User: What chemical problem does this site on the actinomycete NADH-flavin reductase pose? Here are the starting sequences.

Target: MHLTLLGATGPTGQLVLQQALKAGHRVTALVRDPARLPQRDEPDVTVVTGDATRTEDLTRAMTGSRAVVSALGAGSARTSDLASRAAQALVPAARATGVQRIVVLSAFGVGDTLRHYTAVPRTFVRLLLQGVFGDKAVADELLRGSGLDVTLVYPTILTKGPYTGTYTVIETPGKKIGGRISRADVADFMLRQVDSEEWSHRTAILTH

Nanobody binder: EVQLVESGGGLVQAGGSLRLSCVASGIDISDSALAWYRQPPGNERDWVATIVRRYTIYADSVKGRFTVSRDNAKNTLYLQMNSLEPEDTATYYCWDHRSDIWGQGTLVTVSS

Predicted structure:
Amino acid sequence: MHLTLLGATGPTGQLVLQQALKAGHRVTALVRDPARLPQRDEPDVTVVTGDATRTEDLTRAMTGSRAVVSALGAGSARTSDLASRAAQALVPAARATGVQRIVVLSAFGVGDTLRHYTAVPRTFVRLLLQGVFGDKAVADELLRGSGLDVTLVYPTILTKGPYTGTYTVIETPGKKIGGRISRADVADFMLRQVDSEEWSHRTAILTH
Amino acid sequence: EVQLVESGGGLVQAGGSLRLSCVASGIDISDSALAWYRQPPGNERDWVATIVRRYTIYADSVKGRFTVSRDNAKNTLYLQMNSLEPEDTATYYCWDHRSDIWGQGTLVTVSS
Repeated sequence: MHLTLLGATGPTGQLVLQQALKAGHRVTALVRDPARLPQRDEPDVTVVTGDATRTEDLTRAMTGSRAVVSALGAGSARTSDLASRAAQALVPAARATGVQRIVVLSAFGVGDTLRHYTAVPRTFVRLLLQGVFGDKAVADELLRGSGLDVTLVYPTILTKGPYTGTYTVIETPGKKIGGRISRADVADFMLRQVDSEEWSHRTAILTH
Repeated sequence: EVQLVESGGGLVQAGGSLRLSCVASGIDISDSALAWYRQPPGNERDWVATIVRRYTIYADSVKGRFTVSRDNAKNTLYLQMNSLEPEDTATYYCWDHRSDIWGQGTLVTVSS
């Protein structure tokens, strides 16, 4: 199917793109700098140059797509508003293009989920990542309240490990969580959601 | 039908304070994602702050000086602006994220 990918040049976004092409999808990648996208010349990749925080750019990238997959990360520590600004721009762009299916990479520990982390990661987020996680909390609530068909993906600590296929998907944690998950397994889960209703309007916690 | 009406704009001296109001109808602001934007004369509309549920986030240019709050009983969103600078001169708009509805705006002029 035709997908729009945000964050294609980031570490998780690259894995999403690679797996999407292998699965036979066509991908429109919205990127600030096309020269940074290794797949820019692939026949099934369309590059749109633009900014994911601008509705006009998102509208161009989303026209004709069946779903949006966002793997935007907090690249710059100084500007901890990327997720919020992208979410604010995404909803009007989705209305303009008629795209309803949205799969967004966020993080476990955002918002009310922080209390379910074990003590060490919880303390790390509380002391060092408040800006980024606060930004993601706003973005996630904007998307939840949008009326769009949104799946929020909340991975635990991301690693560079291989695809394993042996990860756990949790909606409501019973015990505190302190695990990890490879970016390759996160990408696998996100792509499975583009044509599935299983996690429509839901938040999926991913861990090994 | 969603309607947003801003008020409280006016002329204020640099270093002063002003509180803007945005009265909402057709939505319950306790359940809503709302934002303040501003448009300086001759420029694009700039994001100022967003409130959704208990979370708020501010543009760096206003952080520490501006505070968003709401009064659920009055269905009203507020923007408290302190330590105003001439660069804060703009028409200020309230925006509802879900409906994509804007208010008419209220003009704030900060004199040096």

Reply: The site is mostly helical and mixes charged side chains with nonpolar patches, so a binder must cover the greasy parts without burying unpaired charges. All structures and binding outcomes here come from prediction, and none is measured. Numbering runs sequentially along each chain, and substitutions always refer to the binder. Each mutant is compared with the parent sequence, the best design so far.

User: What does p.Val52Phe/p.Thr56Leu/p.Ile57Lys in CDR2 do?

Reply: The modelled interaction gets much weaker, with no reliable pose. In the parent, Val52 sits against target Val138, Glu141 and Leu142, Ile57 meets target Asp81, Ser84, Asp135 and Val138, and Thr56 only grazes the surface. Added bulk and charge may disrupt that fit.

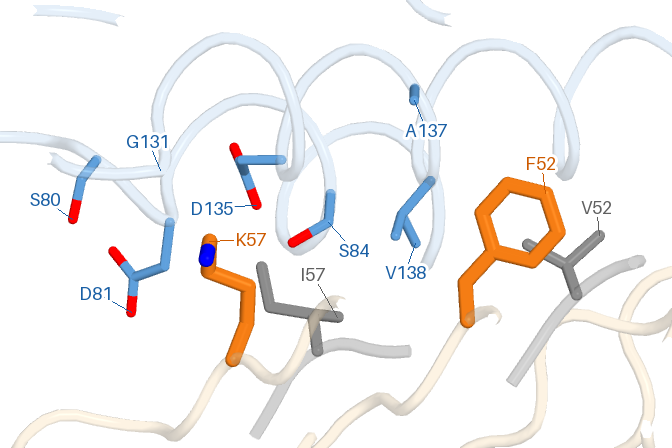
Substitutions p.Ile57Lys/p.Val52Phe near target Asp135 and Val138, with old side chains gray, new ones orange and target residues blue. Only one of the repeated predictions is pictured each time, with dashes for its possible hydrogen bonds; the text goes by what most predictions agree on, which may be fewer bonds.

User: And p.Arg54Lys/p.Ile57Ser/p.Arg98Gly?

Reply: Predicted affinity decreases. Lys54 keeps the salt bridge to target Asp112, and Ser57 hydrogen-bonds to target Ser84 and Asp135. In CDR3, however, Gly98 loses arginine's contacts with target Arg95 and Ser146. The new polar bonds seemingly cannot repay the lost packing.

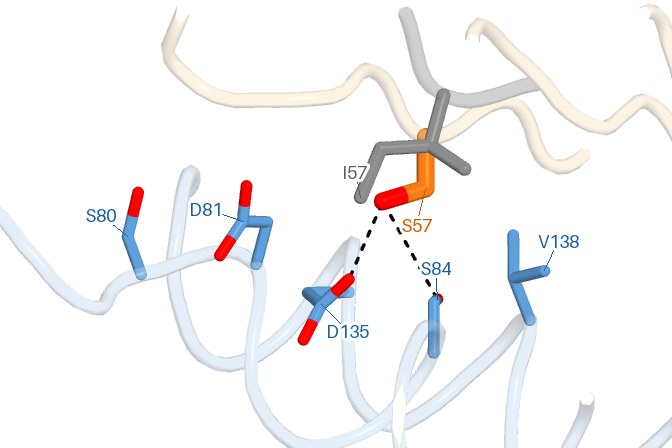
Substitution p.Ile57Ser beside target Ser84, Asp135 and Val138.

User: How about p.Arg54Ile/p.His97Phe/p.Asp100Leu?

Reply: This mutant is inferior by the score. Ile54 cannot pair with target Asp112, and Phe97 loses histidine's contact with target Val91 and its hydrogen bond to the target Ala87 backbone. Leu100 touches target Arg95 as well as Pro92, so any benefit there may be masked.

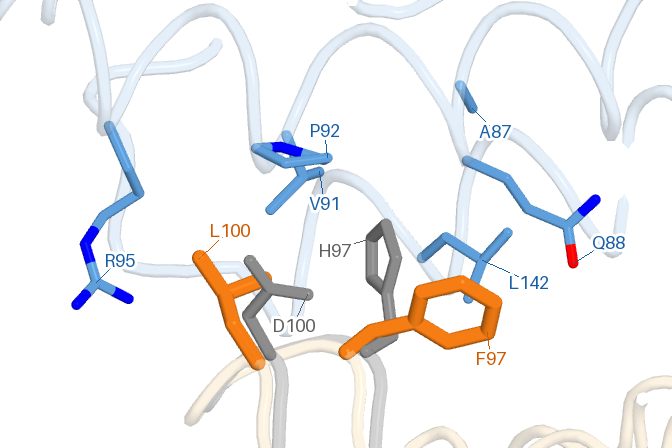
Substitutions p.His97Phe/p.Asp100Leu near target Gln88, Pro92, Arg95 and Leu142.

User: What happens with p.Arg54Ile/p.Ile57Tyr?

Reply: Predicted affinity decreases sharply, and the binder's placement becomes uncertain. Ile54 retained a pose in the previous mutant, which casts suspicion on Tyr57. Its ring may fit poorly where isoleucine lay against target Val138.

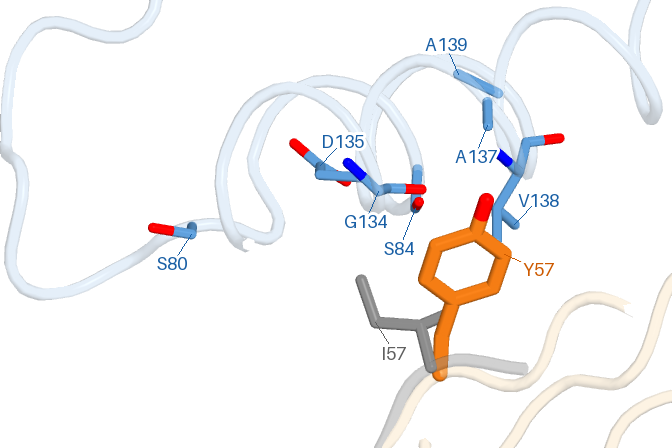
Substitution p.Ile57Tyr, overlaid on the parent's pose, near target Ser84, Asp135 and Val138.

User: What about p.Arg53Lys/p.Tyr55Asn?

Reply: The mutant is far inferior by the score and has no dependable pose. Arg53 formed a salt bridge with target Glu141, while Tyr55 lay against target Gly111, Ala137 and Glu141. Lysine preserves the charge, but asparagine probably cannot replace the ring's broad surface.

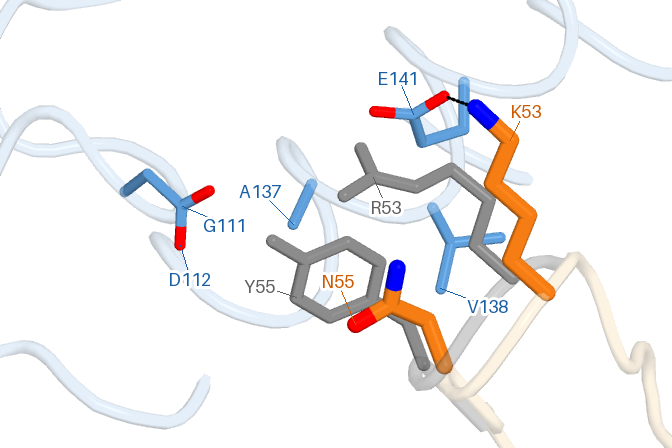
Substitutions p.Tyr55Asn/p.Arg53Lys near target Gly111, Ala137 and Glu141.

User: And p.Val52His/p.Arg54Tyr/p.Tyr55Val?

Reply: The modelled interaction gets far weaker, leaving no credible complex. The mutant puts a polar ring by target Val138, removes the charge facing target Asp112 and shrinks the side chain over target Ala137. Any of these could contribute.

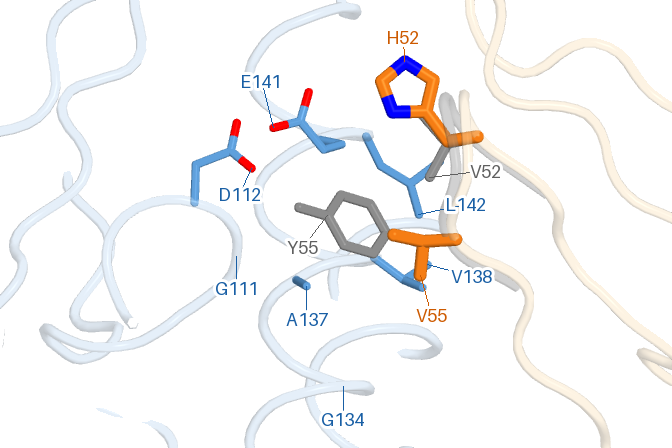
Substitutions p.Tyr55Val/p.Val52His, overlaid on the parent's pose, near target Ala137, Val138 and Glu141.

User: What does p.Tyr58Ser/p.Asp100Leu do?

Reply: Predicted affinity increases, and this becomes the parent sequence. Position 58 has no stable target contact before or after. Leu100 rests on target Pro92 and Arg95, plausibly suiting the proline ring and arginine's hydrocarbon stem better than aspartate does. Binder Asp46 also gains a salt bridge to target Arg85, and binder Asp60 a hydrogen bond to target Ser80, although His97 loses its bond to the target backbone. Neither substitution can take sole credit.

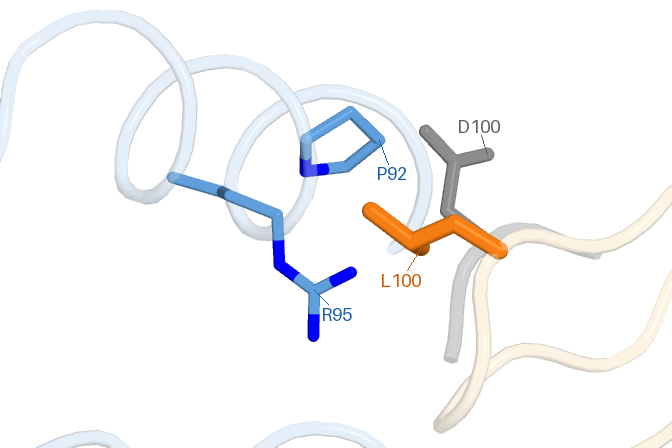
Substitution p.Asp100Leu beside target Pro92 and Arg95.

User: How does p.Tyr55Phe/p.Ser99Pro fare?

Reply: It is much inferior by the score, with no trustworthy pose. Phenylalanine removes only the hydroxyl from the ring against target Glu141, while proline constrains CDR3 where Ser99 brushed target Arg95. Either the hydroxyl or the loop's shape could matter.

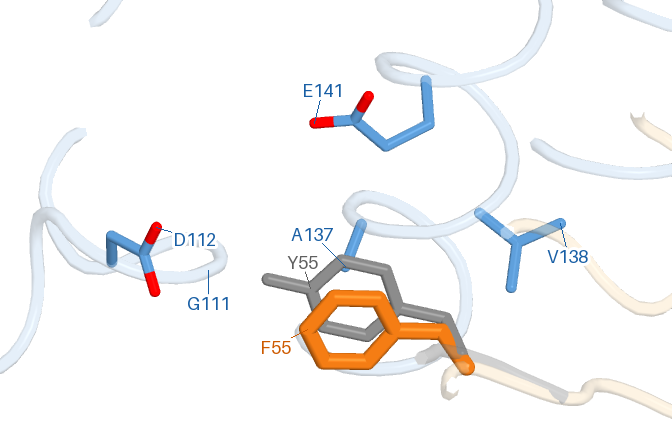
Substitution p.Tyr55Phe, overlaid on the parent's pose, near target Gly111, Ala137 and Glu141.

User: And p.Ile57Arg/p.His97Glu?

Reply: Predicted affinity decreases greatly. Arg57 does form a salt bridge with target Asp135 and a hydrogen bond to the target Ser80 backbone. But Glu97 gives up target Gln88 and Val91, and its binder neighbours Arg98 and Leu100 lose contacts too. A carboxylate beside target Leu142 may unsettle CDR3.

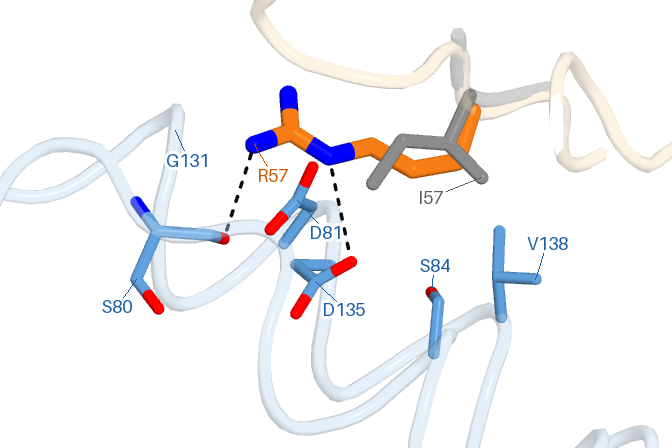
Substitution p.Ile57Arg near target Ser80, Asp135 and Val138.

User: What about p.Arg54Lys/p.Ser58Phe?

Reply: Predicted affinity is essentially unchanged, so the parent stays. Lys54 preserves the salt bridge to target Asp112, and Phe58 finds no lasting contact. Binder Asp46 and Asp60 lose bonds to the target at little apparent cost. Either positive side chain seems acceptable at 54.

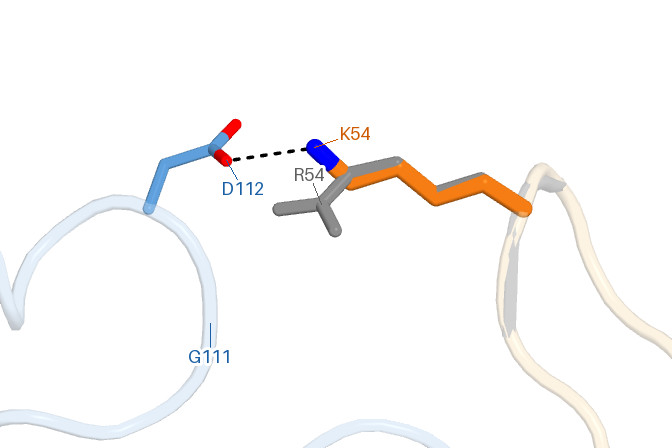
Substitution p.Arg54Lys beside target Gly111 and Asp112.

User: What comes of p.Tyr55Gly/p.Leu100Gln?

Reply: The modelled interaction gets much weaker, and the pose is unresolved. Glycine strips away the ring covering target Gly111 and Ala137, while glutamine puts a polar group by target Pro92. Both plausibly sacrifice nonpolar packing.

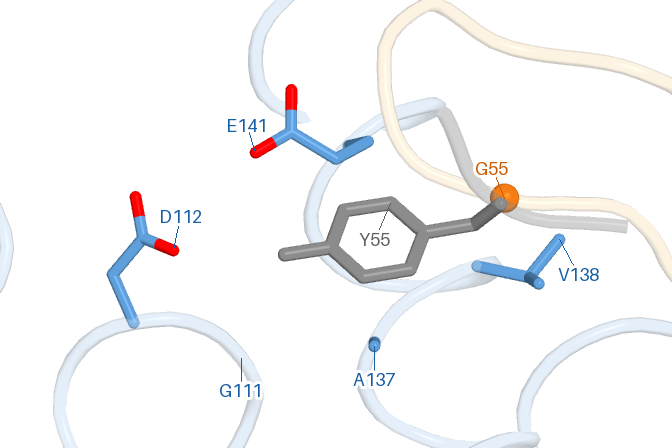
Substitution p.Tyr55Gly near target Gly111, Ala137 and Glu141.

User: And p.Arg53Val/p.Arg54Tyr/p.Thr56Arg?

Reply: By the score it is far inferior, with no convincing placement. The arginines pairing with target Glu141 and Asp112 are both gone. A new one at 56, which scarcely reached the target, apparently cannot stand in for them.

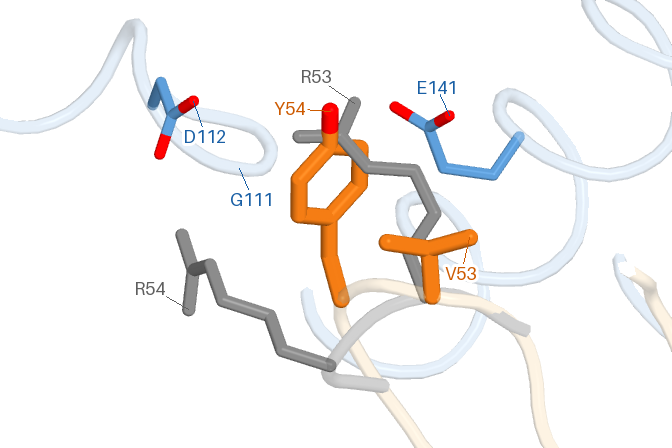
Substitutions p.Arg54Tyr/p.Arg53Val, overlaid on the parent's pose, near target Asp112 and Glu141.

User: How about p.Tyr55Asp/p.Ala59Val?

Reply: Predicted affinity decreases steeply, and no reliable pose emerges. Aspartate replaces the ring with a negative charge near target Asp112 and Glu141, where repulsion is plausible. Ala59 only skimmed target Asp81 and Arg85, so valine's role is unclear.

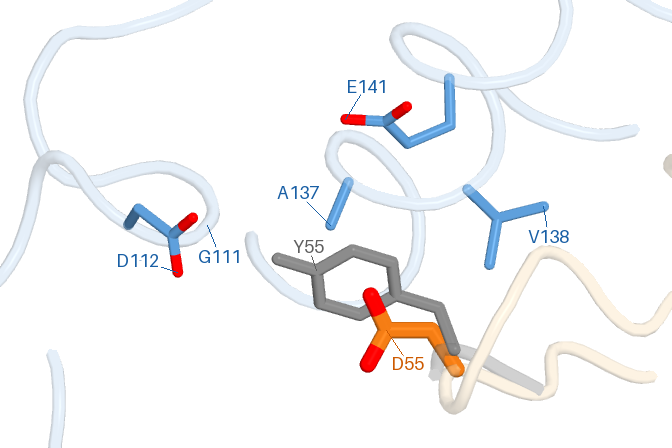
Substitution p.Tyr55Asp, overlaid on the parent's pose, near target Asp112, Ala137 and Glu141.

User: What does p.Thr50Glu/p.Tyr55Glu/p.Arg98Tyr do?

Reply: The modelled interaction gets far weaker, and the arrangement is uncertain. Thr50 hydrogen-bonded to target Gln88 and touched target Val138 and Leu142, an awkward setting for a charge. Glu55 would face target Glu141, and Tyr98 replaces a residue whose backbone bonded to target Arg95. Their effects cannot be separated.

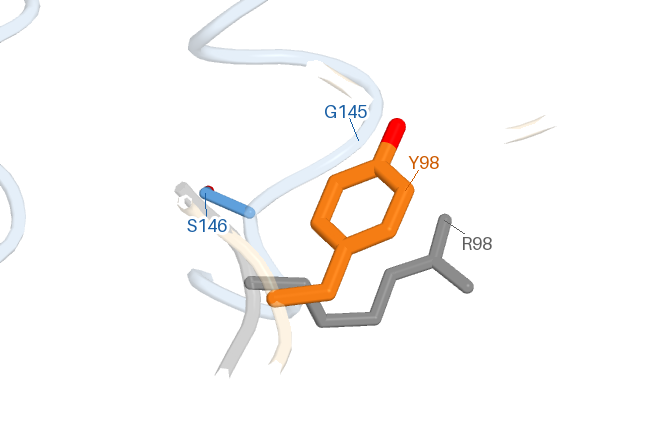
Substitution p.Arg98Tyr, overlaid on the parent's pose, near target Gly145 and Ser146.

User: And p.Val52Ala/p.Arg98Gly?

Reply: This mutant is greatly inferior by the score. Gly98 keeps the backbone hydrogen bond to target Arg95, but Ala52 no longer reaches target Val138 or Leu142. Binder Thr50, Arg53 and Tyr55 also lose packing, suggesting that valine helps seat CDR2, though glycine may share the blame.

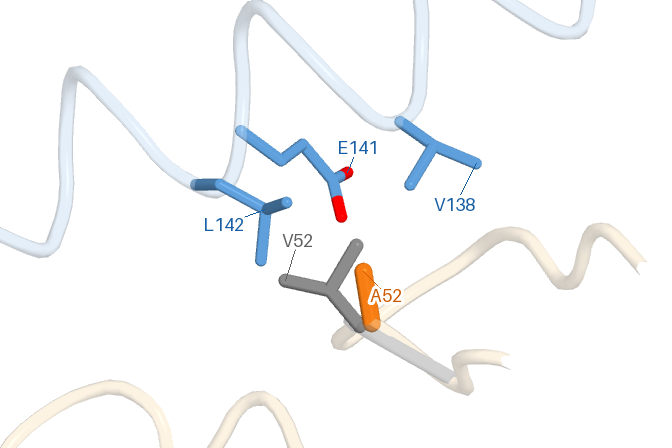
Substitution p.Val52Ala beside target Val138, Glu141 and Leu142.

User: What about p.Arg53Tyr/p.Ile57Arg/p.Ala59Gln?

Reply: Predicted affinity decreases heavily, without a dependable pose. Tyr53 cannot form the salt bridge to target Glu141, Arg57 replaces compact packing on target Val138 with a long charged chain, and Gln59 adds bulk near target Arg85. The first two seem the likelier causes.

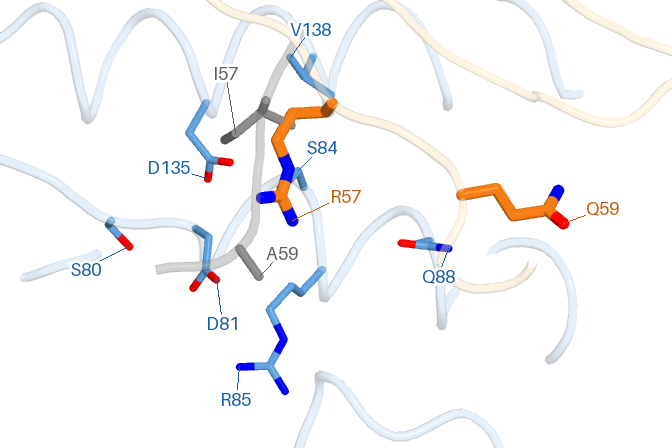
Substitutions p.Ile57Arg/p.Ala59Gln near target Asp81, Arg85, Asp135 and Val138.

User: How does p.Ile57Val/p.Ser58Tyr/p.Leu100Asp compare?

Reply: The modelled interaction gets weaker. Val57, one carbon shorter, loses target Ser84, Tyr58 just brushes target Asp81, and Asp100 holds neither target Pro92 nor Arg95. This fits a preference for larger aliphatic side chains at 57 and 100, without isolating either.

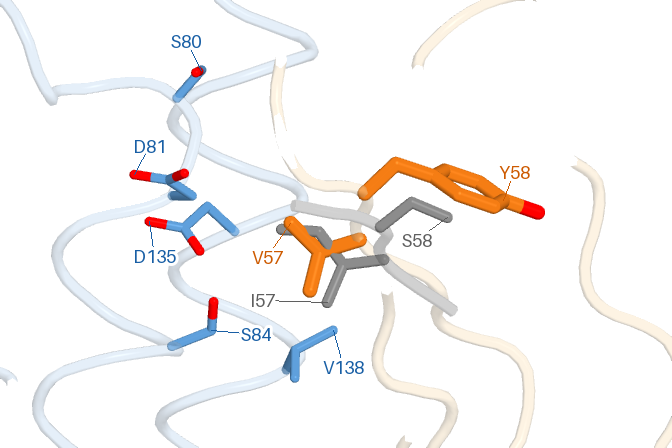
Substitutions p.Ile57Val/p.Ser58Tyr near target Asp81, Ser84 and Val138.

User: And p.Ser58Tyr/p.Ala59Tyr/p.His97Ala?

Reply: Predicted affinity increases greatly, making this the parent sequence. Tyr58 has no persistent contact, and Tyr59 only grazes target Asp81 and Arg85, as alanine did. Ala97 keeps target Leu142 but releases Gln88 and Val91. Meanwhile binder Ala33 reaches target Leu142, binder Tyr37 hydrogen-bonds to target Gln88, and binder Trp95 packs against that glutamine. Binder Asp46 and Asp60 lose their bonds. Removing histidine may let the surrounding residues settle closer, but the tyrosines could also contribute.

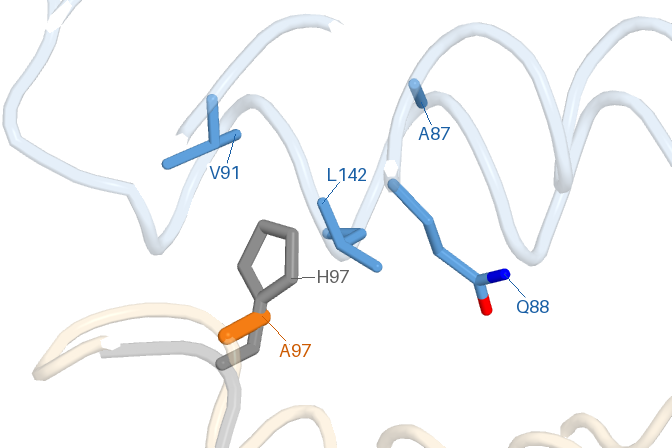
Substitution p.His97Ala near target Ala87, Gln88, Val91 and Leu142.

User: Which design is best overall?

Reply: That last mutant, which carries p.Ala59Tyr/p.His97Ala/p.Asp100Leu relative to the start. It is far superior to the start by the score, and its interface is predicted with confidence.

Final binder: EVQLVESGGGLVQAGGSLRLSCVASGIDISDSALAWYRQPPGNERDWVATIVRRYTIYYDSVKGRFTVSRDNAKNTLYLQMNSLEPEDTATYYCWDARSLIWGQGTLVTVSS

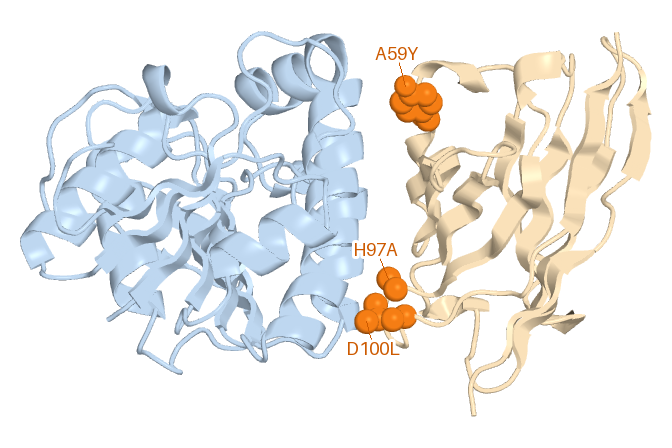
The final complex, with the target pale blue, the binder pale orange and side chains differing from the start as orange spheres.

User: What does this target want from a binder?

Reply: The predictions favor a largely preserved CDR2: compact Val52 and Ile57 on target Val138, Tyr55 over target Gly111, Ala137 and Glu141, and Arg53 plus arginine or lysine at 54 facing target Glu141 and Asp112. Binder Tyr37, Trp47 and Thr50 hydrogen-bond to target Gln88, with Trp95 packed alongside, and binder Glu44 pairs with target Arg54.

In CDR3, they favor small Ala97 by target Leu142, Arg98 reaching target Arg95, Gly145 and Ser146, and nonpolar Leu100 on target Val91, Pro92 and Arg95. Position 58 appears tolerant, and contacts do not explain what Tyr59 contributes.

They disfavor resizing Val52, replacing Tyr55 or Ile57, removing the positive charges at 53 and 54, and placing acids near the target's acidic or nonpolar patches. Because every mutant combines substitutions, these preferences remain inferences.